Target, the Mu-like prophage FluMu N-terminal domain-containing protein from Rodentibacter: MDETPKPDENEAEKSNAEQVKIESNVIEPVAYSVKLRPIHPQSSYGRAGFRFTKEAETVIDVNDITPDKVILLAEDPWLELIPVCEE
Starting binder, an antibody Fv with heavy (H:) and light (L:) chains: VH: EVQLVESGPALVKPTQTLTLTCSFSGFSLDDPTLGISWIRQPPGKALEWLALIKPSESDKYITYSSSLKTRLTISKDTSKSQVVLTMTNMDPVDTATYYCARFYLPSEEPEWALDLWGRGTLVTVSS VL: QPVLTQPPSASGTPGQRVTISCSGSSSNIGRTDVSWYQQVPGTAPKLLIYGNSNRASGVPDRFSGSKSATSASLAISGLQSEDEADYYCAALDISGTLDVVFGGGTKLTVL

Backbone model:
Amino acid sequence: MDETPKPDENEAEKSNAEQVKIESNVIEPVAYSVKLRPIHPQSSYGRAGFRFTKEAETVIDVNDITPDKVILLAEDPWLELIPVCEE
Amino acid sequence: EVQLVESGPALVKPTQTLTLTCSFSGFSLDDPTLGISWIRQPPGKALEWLALIKPSESDKYITYSSSLKTRLTISKDTSKSQVVLTMTNMDPVDTATYYCARFYLPSEEPEWALDLWGRGTLVTVSS
Amino acid sequence: QPVLTQPPSASGTPGQRVTISCSGSSSNIGRTDVSWYQQVPGTAPKLLIYGNSNRASGVPDRFSGSKSATSASLAISGLQSEDEADYYCAALDISGTLDVVFGGGTKLTVL
Repeated sequence: MDETPKPDENEAEKSNAEQVKIESNVIEPVAYSVKLRPIHPQSSYGRAGFRFTKEAETVIDVNDITPDKVILLAEDPWLELIPVCEE
Repeated sequence: EVQLVESGPALVKPTQTLTLTCSFSGFSLDDPTLGISWIRQPPGKALEWLALIKPSESDKYITYSSSLKTRLTISKDTSKSQVVLTMTNMDPVDTATYYCARFYLPSEEPEWALDLWGRGTLVTVSS
Repeated sequence: QPVLTQPPSASGTPGQRVTISCSGSSSNIGRTDVSWYQQVPGTAPKLLIYGNSNRASGVPDRFSGSKSATSASLAISGLQSEDEADYYCAALDISGTLDVVFGGGTKLTVL
């Protein structure tokens, strides 16, 4: 009926450190899929050195873009950015 | 020199249709980053946006205030530097100064602005 | 009814710093850039700030803008008597069709 928290806490402490490390580092994108939102008044739109359209996604390899530029794209009102992750 | 000038009737009777013209010079609306917007301001009250046209052939775009869209039509004459707004079924509450302004939305930045305004034209709706 | 909320009035004495707030929602200020317009009584509005914090050409550097979450702020440092005007914030609302939305305006008085 009662669980024994002490063994779980010790495993939890080790697991927590590993889980925290894993959670902070496990899901890394390999690319970003970016598309111009239909509500934007023009057919194409440039940002951070890339150009986007409403009809097709632009896939940007993670090695072709800096983290600062990823933030610019993610915060842009006219763009939809979706991380692409390995399986 | 870049200018916008509003023209139209100073007095309109209730139920009539208002037609306003924005004559502009010093820039071209073939530029897809530019458009013309109409804004009104009742005496002593806040600005209220009415409509936007971006008439570039490759990227034509028209949008209206959601609350007034059934009463508004905005268009551009292809042969003139003029944008026309019509507003149907005028009422005394539509008494306002009507402005046209240049709308700017660059193709490489998220910013936007109404960066140049006409001096406005007062339209009084009264029987 | 204005979509964005501003205080109806603000005041200061010459040399002081005054701020004017502008509150919106996730579909306007939370997504799109804020611009600010100055309207001296009897005149048309003119662009003051665009892109949240960029001054338009000819605007003194004592005017500054900022944005956080769904709110924006216009600050005027070193207040001068010619700053007495109405101030409007604006954004694009993208919850449906693209709409330009304004605040209700703030009348700034220099005492």

Binder residues carry the prefix H: or L:, while target residues carry none. Numbers run sequentially along each chain, so they are not an antibody numbering scheme. The structures are models and the effects on binding are estimates drawn from them; no experiment has tested either.

The modelled site has two characters. One is greasy: I39 and P41 in one loop, P77 and W78 in another. The other is polar and positively charged: Q42 and S43, the strand residues S44 to R47, and R51, with R37 nearby. In the starting design, L:L92, L:I94 and L:L98 pack on W78, and H:L105 joins them there. H:E108 forms a salt bridge with R51 and H:E109 one with R47. In CDR-H2, H:D59 hydrogen-bonds to S43, while H:K54 and H:Y61 lie against P41.

## H:P106G

I'm tempted to drop H:P106G from the panel. Would that mean missing a better binder?

Yes, keep it; it is predicted to bind better, and it becomes the best design so far. Position 106 is in CDR-H3, where the proline only grazes Q42 and Y45. Glycine touches the target just as lightly, now also near H40, and H:E109 loses its salt bridge with R47. The contacts therefore don't explain the gain. Glycine's greater backbone freedom may help the loop settle, but that is only an inference.

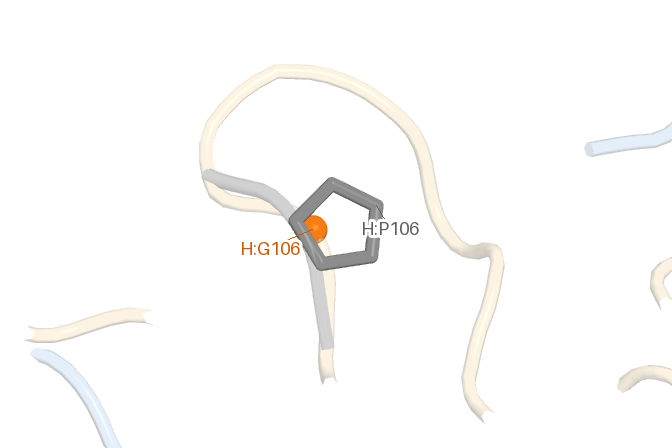
Close-up of H:P106G, with the old side chain in gray and the new residue in orange; target residues would be blue, but none is close enough to be drawn. The close-ups each come from a single predicted structure, whose polar contacts are dashed; the text goes by what most predictions agree on, which may be fewer bonds.

## H:S107D

Does the H:S107D variant represent an improvement in binding to the target?

Yes, a predicted improvement, and the mutation is carried forward. In CDR-H3, serine 107 shares a backbone-to-backbone hydrogen bond with G46. Aspartate keeps that bond and adds a salt bridge with R51, while H:L105 loses its backbone hydrogen bond to Q42. The likely reason for the gain is charge: a negative side chain suits a positive arginine, even one that H:E108 already engages.

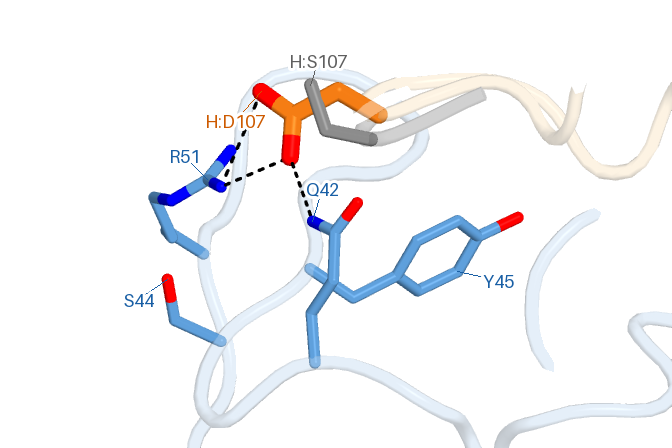
Close-up of H:S107D with target residues Q42, S44, Y45 and R51.

## H:Y61W with H:D107Y

Does binding survive H:Y61W and H:D107Y intact?

No, it is predicted to weaken greatly, so the best design so far stands. In CDR-H2, Y61 packs on P41 and its side chain hydrogen-bonds to the backbone of I39; tryptophan keeps only the packing. In CDR-H3, Y107 retains the backbone bond with G46 and packs on Q42, but the salt bridge with R51 is gone. The whole pose shifts, and H:D59 loses its contacts with Q42 and S43. Losing the charge pair probably hurts, though the two mutations can't be separated here.

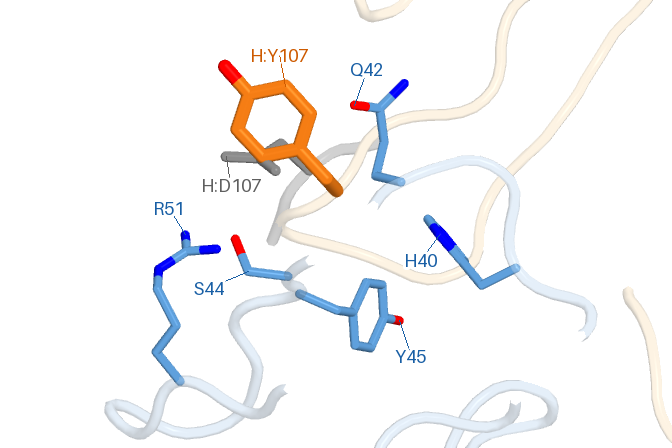
Close-up of H:D107Y with target residues H40, Q42, S44, Y45 and R51.

## L:T32Q with L:L98R

Is binding impaired by L:T32Q together with L:L98R?

Yes, impaired, and by a large margin in the prediction; neither mutation is kept. T32, in CDR-L1, packs on P77, and L98, in CDR-L3, packs on I39, P41 and W78. With both replaced, the model no longer settles on a reliable placement, so there are no new contacts to read. A charged arginine is a poor match for a greasy patch, which may be the main trouble, but this pair alone can't prove it.

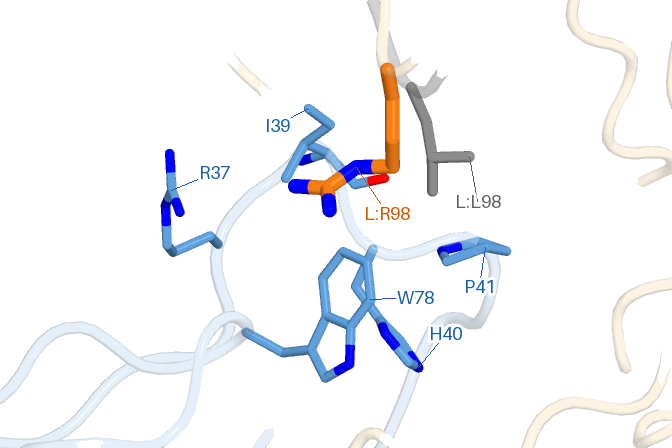
Close-up of L:L98R, laid onto the earlier design's pose, with target residues R37, I39, H40, P41 and W78.

## L:T32I

Say we engineered L:T32I into the binder. Gain, loss, or no real change in binding?

No real change is predicted, and the best design so far keeps its threonine. Isoleucine 32 packs on W78 instead of P77. Elsewhere, H:K54 gains packing on Q42, while H:Y61 loses its hydrogen bond to the backbone of I39 and L:I94 its packing on W78. These gains and losses plausibly cancel out: one greasy contact is traded for another.

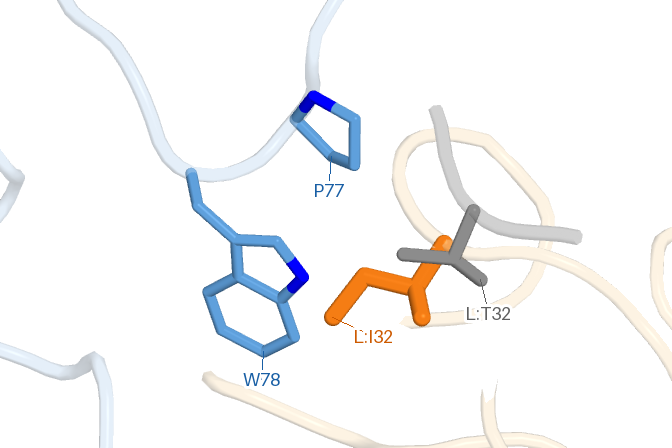
Close-up of L:T32I with target residues P77 and W78.

## H:Y61L

What's the verdict on H:Y61L?

Unfavourable, with weaker predicted binding, so Y61 stays. Leucine still packs on P41, but it can't make the side-chain hydrogen bond to the backbone of I39. That loss is not a sufficient explanation, because L:T32I loses the same bond at no predicted cost. The flat aromatic ring may simply suit proline better than leucine does. L:T32 picks up packing on W78, which evidently doesn't compensate.

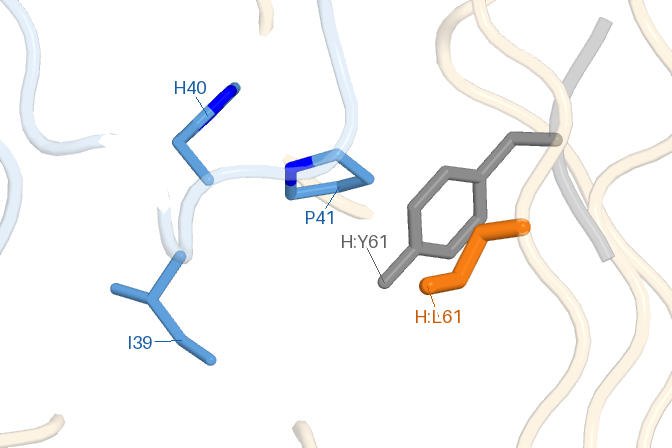
Close-up of H:Y61L with target residues I39, H40 and P41.

## H:D107T

I'm tempted to drop H:D107T from the panel. Would that mean missing a better binder?

No, drop it; predicted binding declines. This is a clean test of the aspartate at 107. Threonine keeps the backbone-to-backbone hydrogen bond with G46 but has no charge, and the salt bridge with R51 disappears. No other contact changes, so the lost charge pair is the likeliest cause.

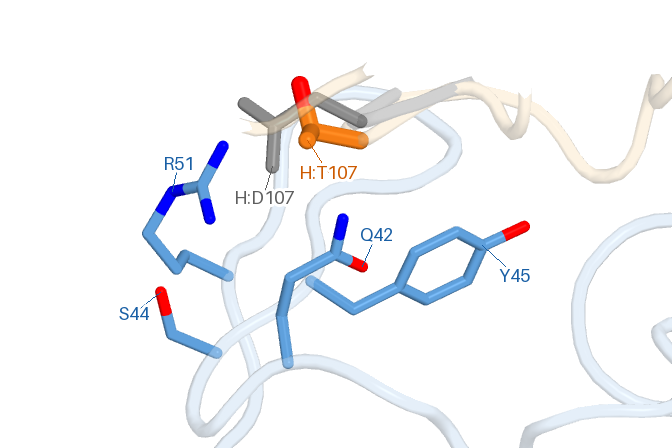
Close-up of H:D107T with target residues Q42, S44, Y45 and R51.

## L:L98K

Does the L:L98K variant represent an improvement in binding to the target?

No, a regression, and a large one by prediction; L98 remains. Leucine packs on I39, P41 and W78, whereas the lysine variant yields no trustworthy placement. Here the mutation stands alone, so position 98 is enough to cause the damage. The likely reason is that a positive charge is costly to bury among greasy residues.

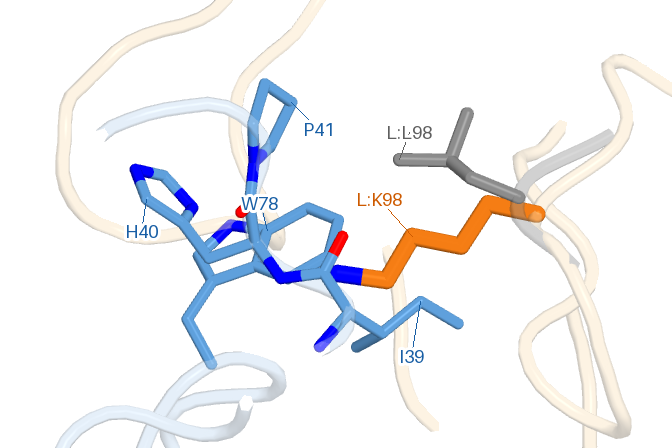
Close-up of L:L98K, laid onto the earlier design's pose, with target residues I39, H40, P41 and W78.

## H:E109S with H:L114F

Does binding survive H:E109S and H:L114F intact?

Yes, and it is predicted to improve; both mutations are carried into the best design so far. Both sit in CDR-H3. E109, already without its salt bridge, only skims Y45, G46 and R47, while S109 makes a backbone hydrogen bond to Y45. Residue 114 has no steady target contact as leucine or as phenylalanine. H:K54 gains packing on Q42, and H:Y61 loses its bond to the backbone of I39. The new bond to Y45 may help, but the credit can't be divided between the two mutations.

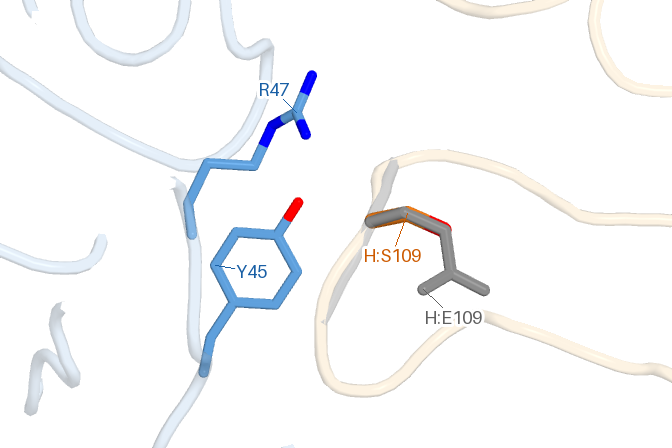
Close-up of H:E109S with target residues Y45 and R47.

## L:L92T

Is binding impaired by L:L92T?

Yes, severely impaired in the prediction, and leucine stays. In CDR-L3, L92 packs on W78; threonine leaves only slight contact there. Threonine is smaller and more polar, so it probably covers the tryptophan poorly.

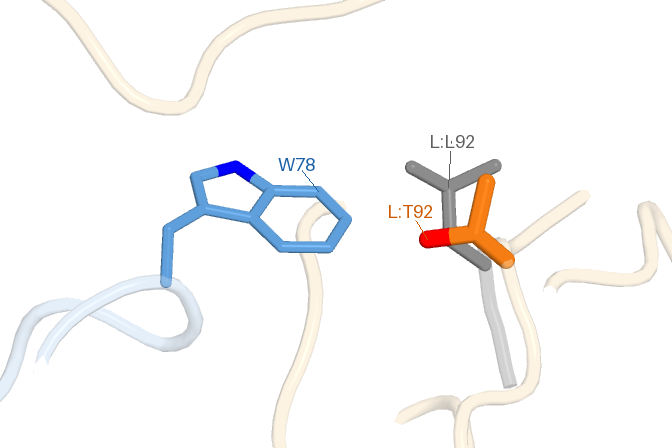
Close-up of L:L92T with target residue W78.

## H:D107G with H:P110W

Say we engineered H:D107G and H:P110W into the binder. Gain, loss, or no real change in binding?

Loss, and a large one by prediction; neither is kept. D107 supplies the backbone bond with G46 and the salt bridge with R51, while P110 packs on R47 and P77. With both changed, the model gives no dependable pose. Glycine can't provide the negative charge, which fits the decline seen with threonine, but the bulky tryptophan may be equally to blame.

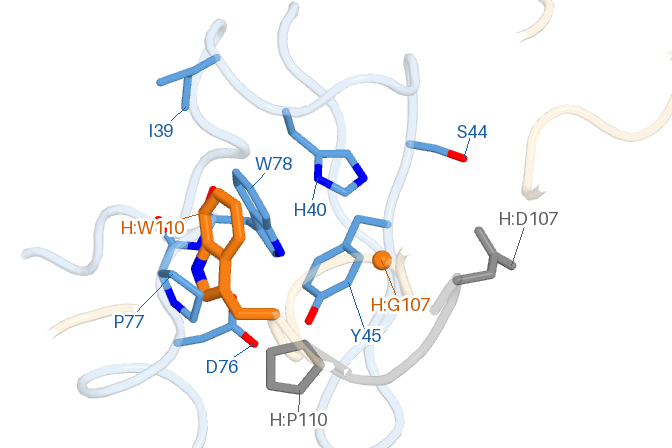
Close-up of H:D107G and H:P110W, laid onto the earlier design's pose, with target residues I39, H40, S44, Y45, D76, P77 and W78.

## H:Y61I with L:R31F

What's the verdict on H:Y61I with L:R31F?

Unfavourable, with weaker predicted binding; the best design so far is unchanged. Isoleucine 61 still packs on P41, as tyrosine does. In CDR-L1, R31 sits uncomfortably near the like-charged R37, yet its side chain hydrogen-bonds to the backbone of D76. Phenylalanine gives up that bond to pack on P77 and W78, and L:I94 loses its packing on W78. Losing the aromatic ring at 61 may contribute, as it may with leucine, but the pair leaves the shares unknown.

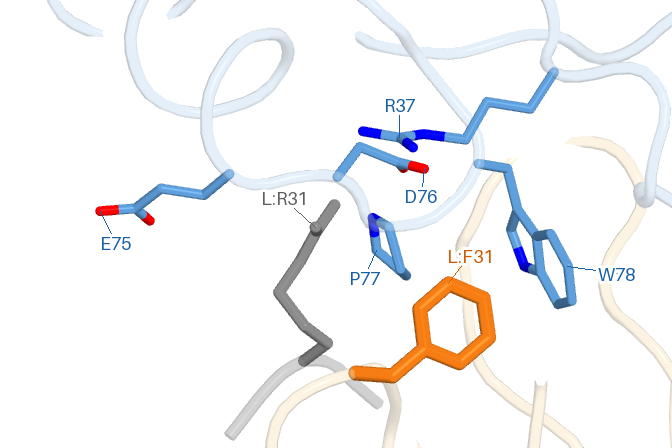
Close-up of L:R31F with target residues R37, E75, D76, P77 and W78.

## H:K54R with L:R31I

I'm tempted to drop H:K54R with L:R31I from the panel. Would that mean missing a better binder?

No, drop it; binding is predicted to decline. R54 packs on P41 but not on Q42, as K54 does. I31 packs on P77 and loses the hydrogen bond to the backbone of D76. Nearby, H:P55 gains a backbone bond to Q42 and H:E57 a side-chain bond to S43, but H:D59 loses its contacts with both residues. The lost polar contacts may outweigh the new ones; which mutation matters more is unclear.

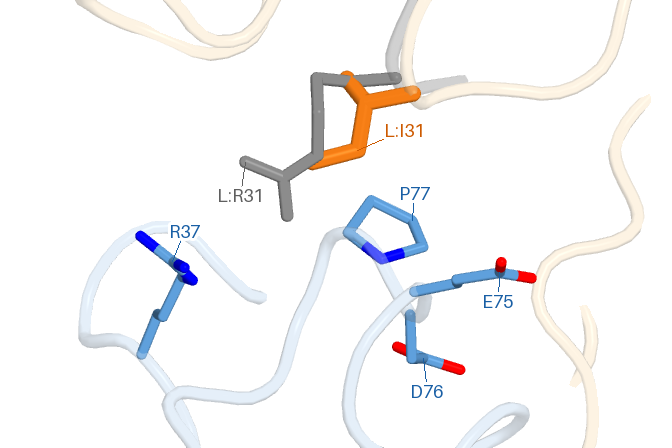
Close-up of L:R31I with target residues R37, E75, D76 and P77.

## L:L98E

Does the L:L98E variant represent an improvement in binding to the target?

No, a large predicted regression, so leucine holds its place. It packs on P41 and W78, and glutamate leaves the model without a convincing pose. Lysine fares just as badly with the opposite charge, which suggests that charge of either sign is unwelcome here.

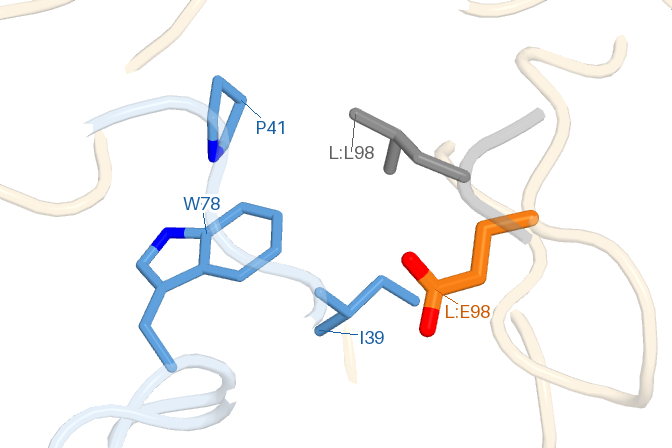
Close-up of L:L98E, laid onto the earlier design's pose, with target residues I39, P41 and W78.

## H:K54R with H:E108Y

Does binding survive H:K54R and H:E108Y intact?

No, it is predicted to weaken greatly, and neither mutation is adopted. R54 keeps the packing on P41 and Q42. Y108, in CDR-H3, still packs on G46 but loses the salt bridge with R51, and H:Y61 regains its bond to the backbone of I39. The lost negative charge at 108 is the likelier culprit, though the pairing leaves some doubt.

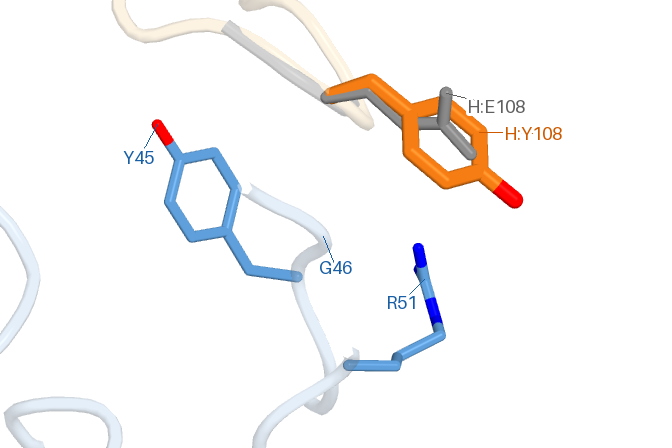
Close-up of H:E108Y with target residues Y45, G46 and R51.

## The overall best

The strongest prediction belongs to the design carrying H:P106G, H:S107D, H:E109S and H:L114F, which is expected to bind far better than the start.

Final binder: VH: EVQLVESGPALVKPTQTLTLTCSFSGFSLDDPTLGISWIRQPPGKALEWLALIKPSESDKYITYSSSLKTRLTISKDTSKSQVVLTMTNMDPVDTATYYCARFYLGDESPEWAFDLWGRGTLVTVSS VL: QPVLTQPPSASGTPGQRVTISCSGSSSNIGRTDVSWYQQVPGTAPKLLIYGNSNRASGVPDRFSGSKSATSASLAISGLQSEDEADYYCAALDISGTLDVVFGGGTKLTVL

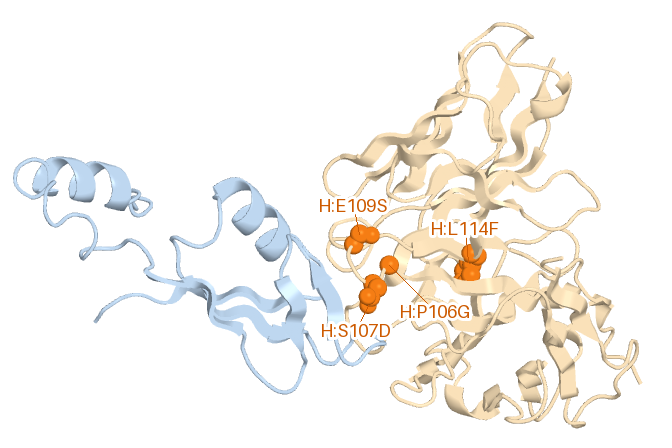
The whole final complex, with the target in pale blue, the binder in pale orange and the side chains that differ from the start as orange spheres.

## What this target wants from a binder

The predictions favor greasy side chains facing I39, P41 and W78. Leucine at L:98 is the firmest case: lysine and glutamate each fail badly alone, and arginine fails in a pair. Leucine at L:92 also matters, since threonine covers W78 poorly.

Facing R51, they favor negative charge. Aspartate at H:107 beats serine and threonine in single changes, and the pairs that remove it also lose. Glutamate at H:108 looks valuable too, though its only test came alongside another mutation.

At H:61, tyrosine against P41 is preferred to leucine; tryptophan and isoleucine also lose, but only in pairs. L:32 is more forgiving, accepting threonine or isoleucine. Replacing L:R31 with a greasy residue appears only in losing pairs, so keeping its bond to D76 is the cautious choice, and H:K54R is likewise never tested alone.

Finally, not every gain comes from a visible contact. Glycine at H:106 is favored without a clear contact to explain it, and the benefit of H:E109S with H:L114F belongs to the pair. What to avoid is clearer: charge within the greasy patch, and loss of negative charge opposite R51.